# Nanobody substitutions against a Petrotogaceae transcriptional repressor

Target, a Petrotogaceae transcriptional repressor (possibly one domain of it): MFKTREQIVETLKRNKIHPTPNRVLIAEIILNATNHPSTDEIHLTLTKRGKNISFTSVYNIIKVLQKANLIKELKYSERSRFDPNLKPHSHFICEICGKVYDVDGEQNISVPNEIMGMKVNEVEVIYRGICNNCKSN

Starting nanobody, numbered sequentially along the chain: QVQLQESGGGLVQAGGSLRLSCAASGYTSSSPYTGWYRQAPGKEREFVAAIYRRGTTAYADSVKGRFTISRDNAKNTVYLQMNSLKPEDTAVYYCAADDESSDTDKYWGQGTQVTVSS

Predicted structure:
């Protein structure tokens, strides 16, 4: 679901986030991402576009988006990655390069209300292995 | 405060190599970001290469395969190895770094001249 800049600004305002130019740029990158970017990768994207923004500013803006529940932090490795898809779904994690992929067709995971007398709020399925790029290298 | 000192520039013939150094002081920990930029006369400053604390490296398309960025944490120094130099690489090269404890933009060095003769 590609979001336009106008839709990004509307999303930020709806969530009580003042839509500064840098917040809009970073939100546009993250909310349209399918490759689960890290902070480094988001900062690099802006740098290649000629934006002179510090890494600390990028990090702080990402935290604003995370606190507003617009993105989810994926802590599958030492480097956090960010996922704009908040619906329950599964991931594949490459043990070589660390990239995170969405797993399509994972529709039969039930989320029980309770397990062993404990309330269940979320079920997460993670696949770990070697991605196609690392497999062919 | 963070201070950056570039070195290693000079005159070199096309096809040659140079290694630039960016020595940093004033950090309490490793820099979250160090980048190399260059500015040719009459042109805007452009991104060349970057290295992040967590290991990501990146390069401008015009230098991929020829330039390599690396870091020696013991010396608090970031290097740019420049191979197969072309006259188009002639520029003043600047390093830039972020301060982890500050919300300011980048700190910049004074620059070092690289001149590639044909």
């Amino acid at each position: 679901m590609f979001k336009t800049r106008e839709q990004i600004v509307e999303t930020l305002k709806r969530n009580k986030i003042h839509p500064t130019p840098n917040r809009v740029l970073i939100a546009e990158i993250i909310l349209n991402a399918t490759n689960h970017p890290s902070t480094d990768e988001i900062h690099l994207t802006l740098t290649k576009r000629g934006k002179n923004i510090s890494f600390t500013s990028v990090y702080n803006i990402i935290k604003v988006l995370q606190k507003a529940n617009l993105i989810k932090e994926l802590k599958y490795s030492e480097r956090s990655r960010f996922d704009p898809n908040l619906k329950p779904h599964s991931h594949f994690i490459c043990e070589i390069c660390g990239k995170v992929y969405d797993v399509d067709g994972e529709q039969n995971i039930s989320v029980p209300n309770e397990i062993m007398g404990m309330k269940v709020n979320e079920v997460e399925v993670i696949y770990r292995g070697i991605c196609n790029n690392c497999k062919s290298n | 405060q963070v201070q950056l000192q570039e070195s290693g520039g000079g005159l070199v013939q096309a096809g040659g190599s140079l290694r630039l150094s960016c020595a940093a002081s004033g950090y309490t920990s490793s820099s979250p970001y160090t980048g190399w930029y260059r500015q040719a006369p009459g042109k805007e400053r452009e991104f060349v290469a970057a290295i992040y604390r967590r290991g990501t490296t990146a390069y401008a398309d015009s230098v991929k395969g020829r330039f390599t960025i690396s870091r020696d944490n013991a010396k608090n120094t970031v290097y740019l190895q420049m191979n197969s130099l072309k006259p188009e690489d002639t520029a003043v090269y600047y390093c830039a770094a972020d301060d982890e404890s500050s919300d300011t933009d980048k700190y910049w060095g004074q620059g070092t001249q690289v001149t590639v003769s044909s």

Every structure and outcome here is a computed prediction, not a laboratory measurement.

## 1. What does Arg54Gly/Ala58Glu do to the starting design?

Prediction: The pair ranks worse, so the starting design remains the reference. In the binder's CDR2, the Arg54 backbone hydrogen-bonds to target Arg79, and Ala58 rests against target Leu44. The variant has no reliable placement. A charge beside leucine may be unwelcome, but neither substitution is isolated.

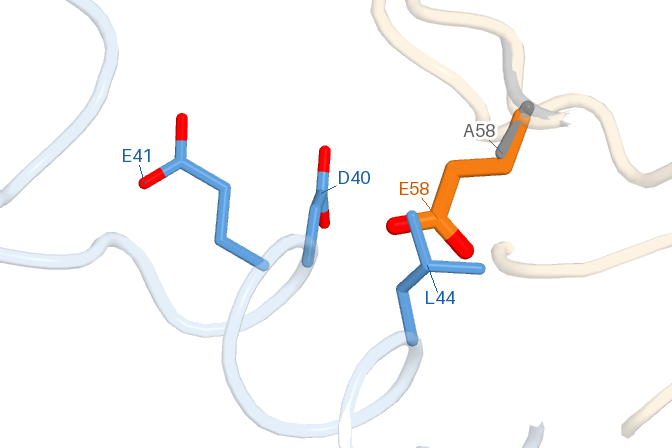
Ala58Glu overlaid on the earlier pose near target Asp40, Glu41 and Leu44, with the old side chain gray, the new one orange and target residues blue. The close-ups each come from a single predicted structure, whose polar contacts are dashed; the description keeps to bonds found in a majority of the models.

## 2. How does Tyr52His/Asp103Asn fare?

Prediction: Predicted affinity is far lower. CDR2's Tyr52 lies against target Asp40, His43 and Phe55, hydrogen-bonding to His43 and the Leu44 backbone. CDR3's Asp103 only grazes the target. The variant's pose is uncertain, and Tyr52's many contacts make its loss the likelier cause.

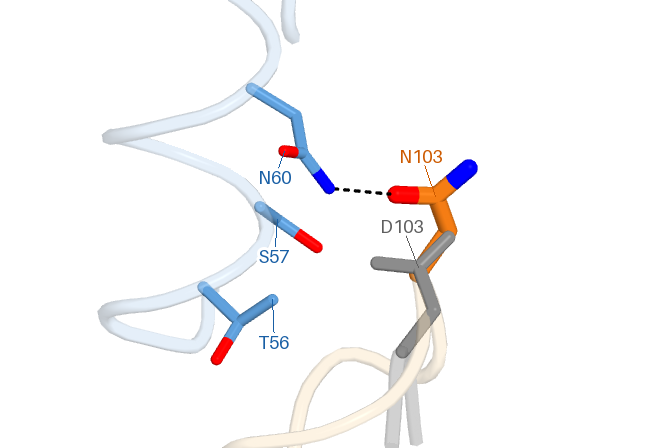
Asp103Asn with target Thr56, Ser57 and Asn60.

## 3. What follows from Lys106Gln?

Prediction: This substitution ranks worse. In CDR3, Lys106 hydrogen-bonds to target Asn52 and the Ile53 backbone. Glutamine, shorter and uncharged, may not reach these loop residues as well, and no dependable pose emerges.

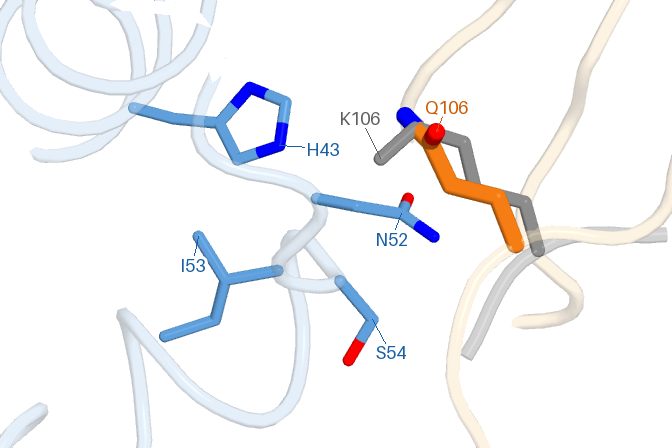
Lys106Gln with target His43, Asn52, Ile53 and Ser54.

## 4. Where does Tyr33Phe/Ser101Arg rank?

Prediction: It ranks better and becomes the reference. CDR1's position 33 still leans on target His43 without its hydroxyl, while CDR3's position 101 makes no lasting contact as either residue. Binder Asp103 gains packing against target Ser57. Neither substitution can be credited alone.

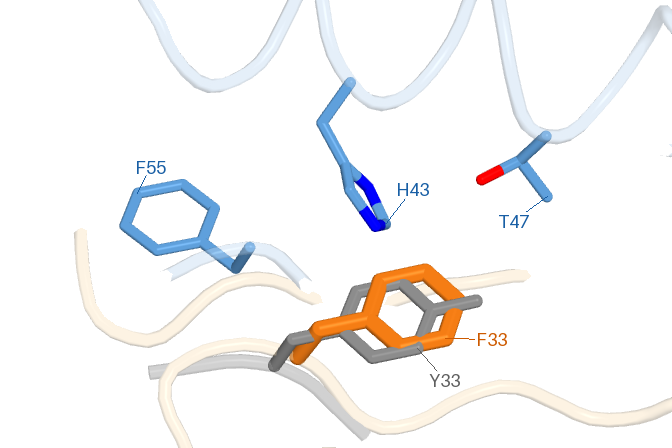
Tyr33Phe with target His43, Thr47 and Phe55.

## 5. What is the effect of Tyr52Arg?

Prediction: It is predicted to destabilize the complex greatly, and the binder's position becomes unclear. Arginine can donate hydrogen bonds, but its flexible, charged chain probably cannot reproduce the ring's fit against target Asp40, His43 and Phe55.

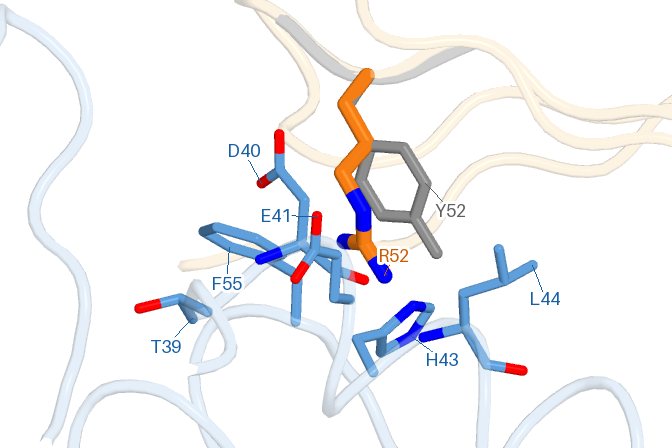
Tyr52Arg overlaid on the earlier pose, with target Asp40, His43, Leu44 and Phe55.

## 6. How does Ser102Gly compare?

Prediction: Predicted affinity is lower. CDR3's Ser102 only brushes target Ser54. Glycine adds a backbone hydrogen bond to target Ser57, while binder Asp103 stops packing there. Extra loop flexibility might outweigh the new bond.

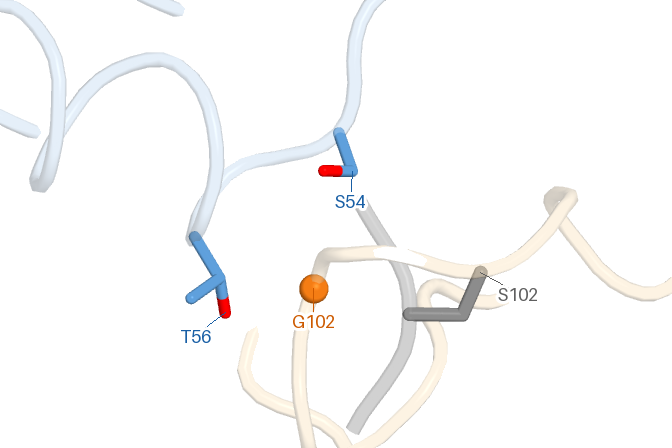
Ser102Gly with target Ser54 and Thr56.

## 7. What happens with Tyr59Asp/Asp98Thr?

Prediction: The pair ranks far worse, with no trustworthy pose. In the reference, the backbone of CDR2's Tyr59 hydrogen-bonds to target Lys48. CDR3's Asp98 sits against target Ser54 and hydrogen-bonds to the Phe55 backbone. Either substitution could be responsible.

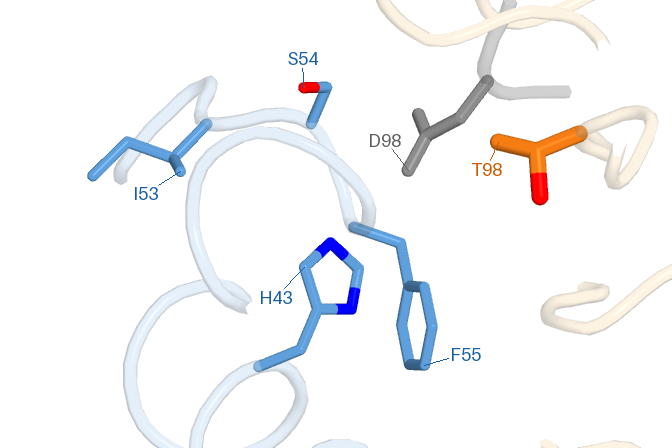
Asp98Thr with target His43, Ile53, Ser54 and Phe55.

## 8. What does Asp98Thr do alone?

Prediction: It too ranks far worse, so it could account for the previous step's drop. The pose is again unresolved. Aspartate's carboxylate is well suited to accepting a backbone hydrogen bond from target Phe55, and short, branched threonine probably cannot match it.

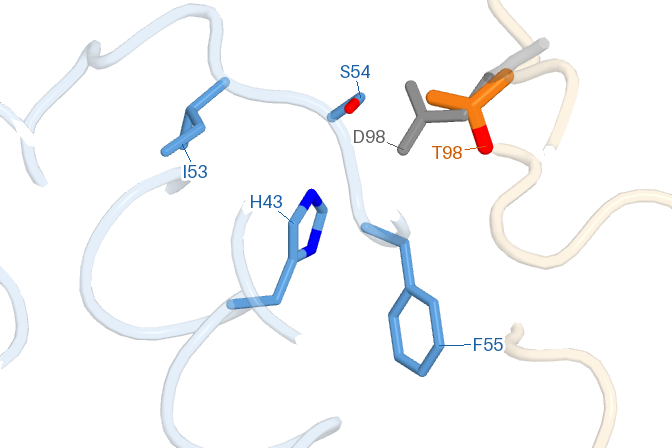
Asp98Thr overlaid on the earlier pose, with target His43, Ile53, Ser54 and Phe55.

## 9. How does Thr56Ala fare?

Prediction: Modelled affinity is lower. The binder's Thr56, in CDR2, packs against target Asp40 and hydrogen-bonds to it and to Arg79. Alanine has no hydroxyl for these charged partners, which may be why the variant lacks a settled position.

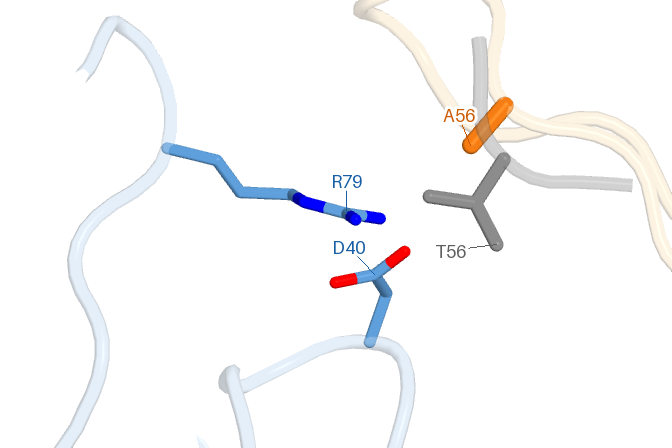
Thr56Ala with target Asp40 and Arg79.

## 10. What follows from Asp99Glu?

Prediction: The variant ranks worse. Both acids at this CDR3 position merely skim target Thr56. Binder Asp103 loses its packing against target Ser57, hinting at a loop shift, but the contacts offer no firm explanation.

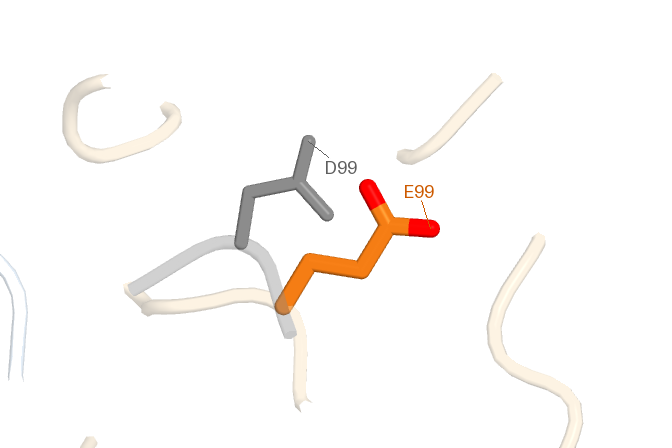
Asp99Glu, with no target residue close enough to draw.

## 11. Where does Arg54Tyr/Ser102Thr rank?

Prediction: It ranks worse than the reference, and its placement is doubtful. Arg54 supplies a backbone hydrogen bond to target Arg79, while Ser102 hardly reaches target Ser54. Either new side chain might fit awkwardly, and their effects cannot be separated.

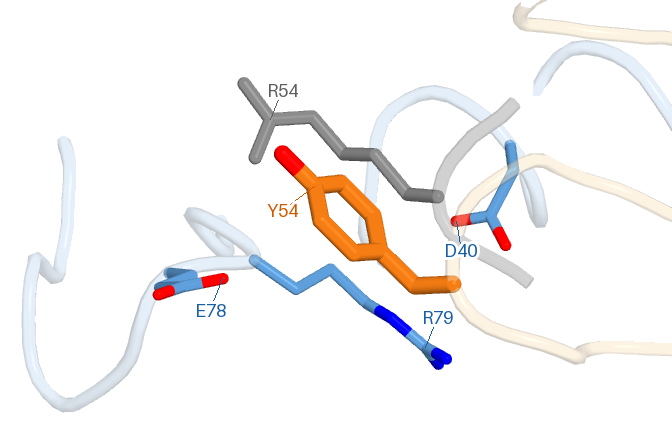
Arg54Tyr with target Asp40, Glu78 and Arg79.

## 12. What is the effect of Pro32Lys/Tyr52Phe?

Prediction: The pair is predicted to destabilize the complex severely, leaving no credible pose. Lysine puts a flexible, charged chain where CDR1's Pro32 meets target Phe55. Phenylalanine keeps Tyr52's ring but lacks a hydroxyl for bonding around target His43 and Leu44. Both could contribute.

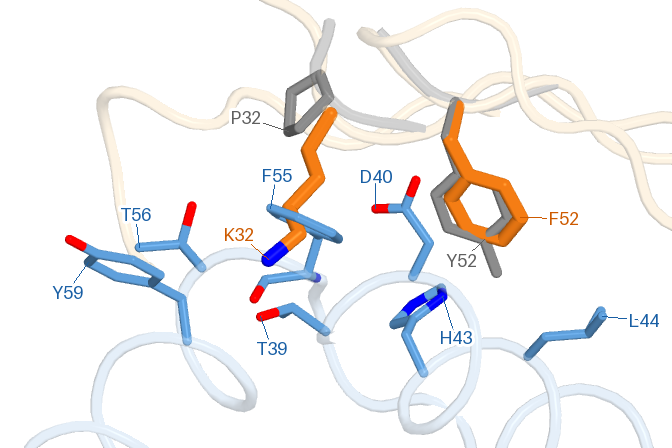
Pro32Lys/Tyr52Phe overlaid on the earlier pose, with target Asp40, His43, Leu44 and Phe55.

## 13. How does Tyr52Trp compare?

Prediction: Predicted affinity is much lower, and the pose cannot be trusted. Tryptophan is aromatic but bulkier, with its hydrogen-bond donor placed differently. The site among target Asp40, His43 and Phe55 seems to need tyrosine's particular shape and hydroxyl.

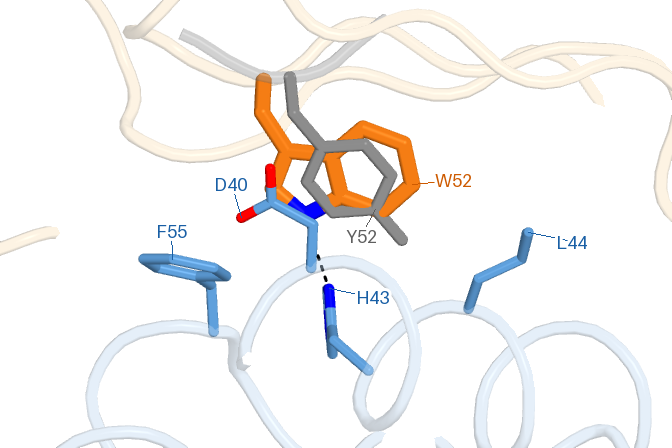
Tyr52Trp with target Asp40, His43, Leu44 and Phe55.

## 14. What happens with Arg54Leu?

Prediction: It is predicted to stabilize the complex and is carried forward as the reference. Position 54 trades a backbone hydrogen bond to target Arg79 for packing against that residue. Leucine plausibly suits arginine's hydrocarbon stem while removing repulsion between like charges. The gain comes despite binder Thr56 and Asp103 losing their packing against target Asp40 and Ser57, respectively.

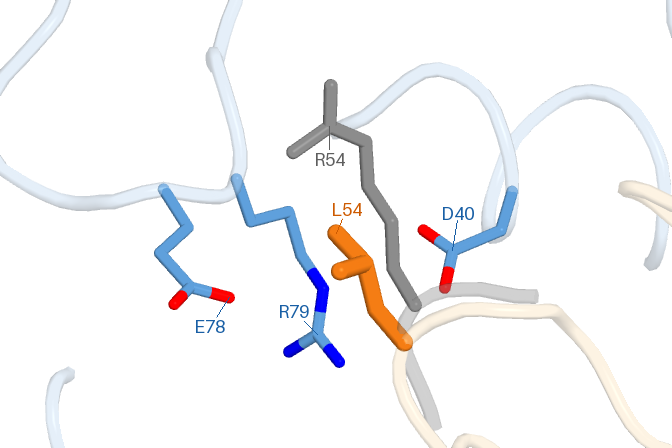
Arg54Leu with target Asp40, Glu78 and Arg79.

## 15. What does Phe33Thr/Asp98Asn do?

Prediction: The pair ranks far worse, with no clear binding position. Threonine removes the ring that meets target His43, and asparagine removes the charge beside the target's Phe55 backbone. Step 8 makes position 98 a suspect, though position 33 may share the cost.

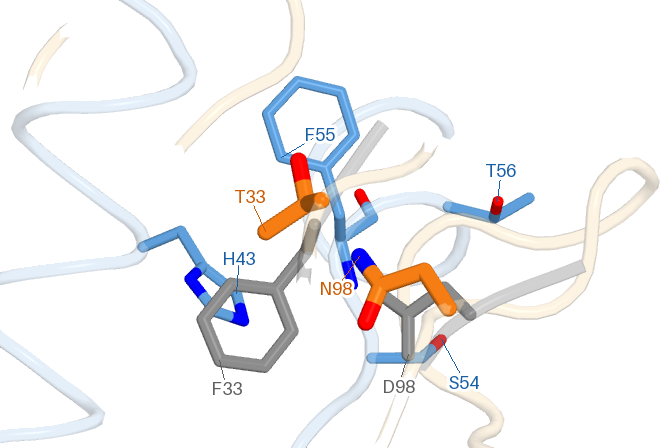
Phe33Thr/Asp98Asn overlaid on the earlier pose, with target His43, Ser54, Phe55 and Thr56.

## 16. How does Tyr52Val fare?

Prediction: Computed affinity is far lower, and the pose is unreliable. Valine probably cannot span target Asp40, His43 and Phe55, and its side chain cannot replace tyrosine's hydrogen bonds.

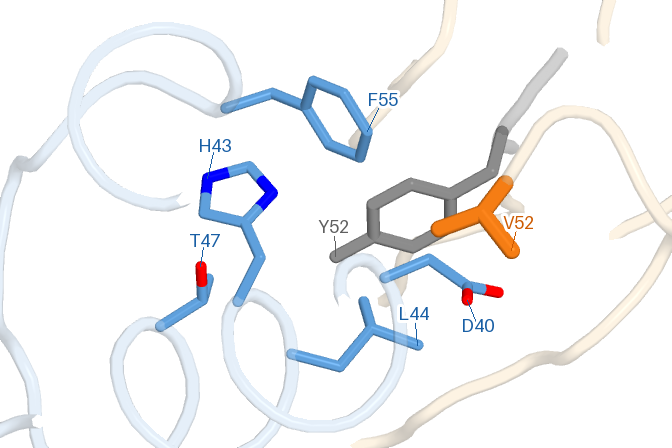
Tyr52Val with target Asp40, His43, Leu44, Thr47 and Phe55.

## 17. What follows from Ser102Arg?

Prediction: The ranking is essentially unchanged, so the reference stays. Serine here lightly touches target Thr56, whereas arginine hydrogen-bonds to it through the binder's backbone. Binder Asp103 also gains a hydrogen bond to target Ser57. As in step 6, added bonds from this loop bring no benefit.

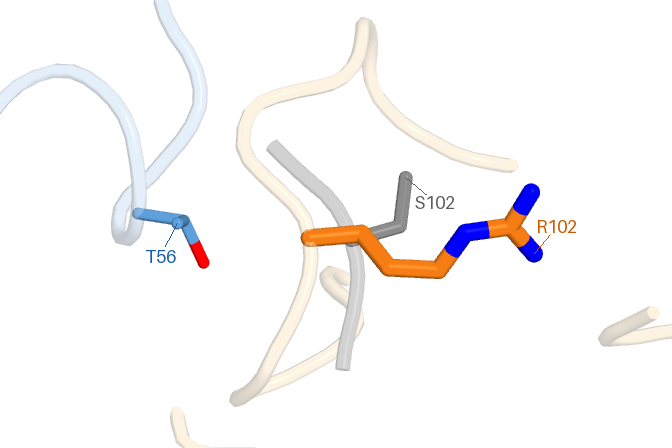
Ser102Arg with target Thr56.

## 18. Where does Ala58Gly rank?

Prediction: It ranks far better and becomes the reference. Without alanine's methyl group, position 58 only grazes target Leu44. Yet binder Thr56 regains packing against target Asp40, and the Asp103 backbone gains a hydrogen bond to target Ser54. Glycine may relieve crowding or backbone strain, letting the binder settle more snugly.

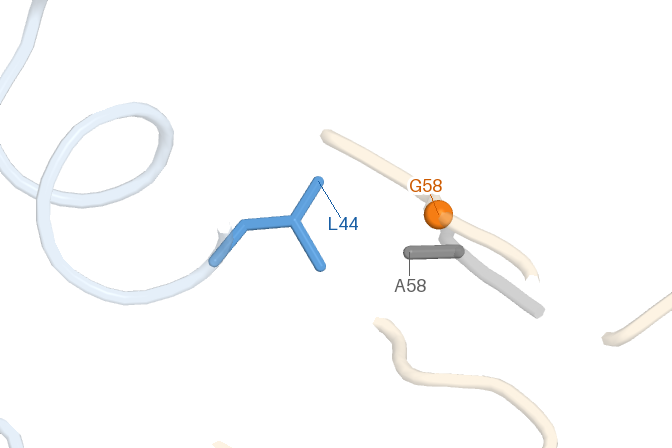
Ala58Gly with target Leu44.

## What does this target want from a binder?

The best design carries Tyr33Phe/Arg54Leu/Ala58Gly/Ser101Arg. It ranks far better than the start, and its interface is predicted with confidence.

Final nanobody: QVQLQESGGGLVQAGGSLRLSCAASGYTSSSPFTGWYRQAPGKEREFVAAIYRLGTTGYADSVKGRFTISRDNAKNTVYLQMNSLKPEDTAVYYCAADDERSDTDKYWGQGTQVTVSS

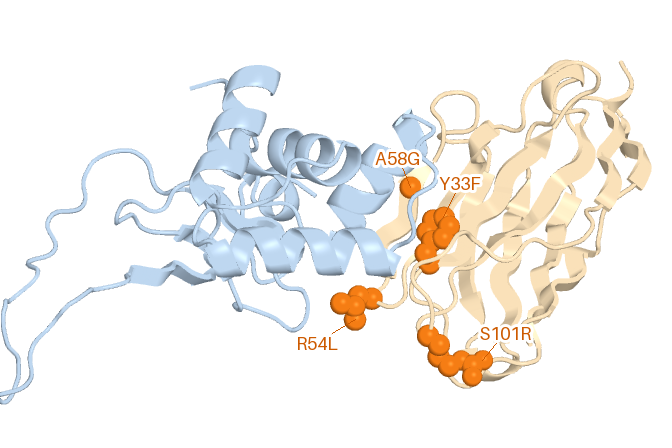
The final complex, with the target pale blue, the binder pale orange and side chains that differ from the start as orange spheres.

The predictions favor keeping binder Tyr52, whose ring and hydroxyl suit the helical patch of target Asp40, His43, Leu44 and Phe55, and Asp98, which bonds to the target's Phe55 backbone. Every variant altering either ranks far worse. They also favor the hydroxyl of binder Thr56 beside target Asp40, and the long, charged Lys106 beside target Asn52.

Leucine is preferred to arginine at position 54, against target Glu78 and Arg79, and glycine to alanine at 58, beside target Leu44. Binder Pro32, Phe33 and framework Phe47 provide nonpolar packing, and the Tyr59 backbone bonds to target Lys48, though none of these is tested alone.

The predictions argue against replacing the polar anchors, lengthening Asp99 to glutamate or putting glycine at 102, where an extra hydrogen bond does not make a better design.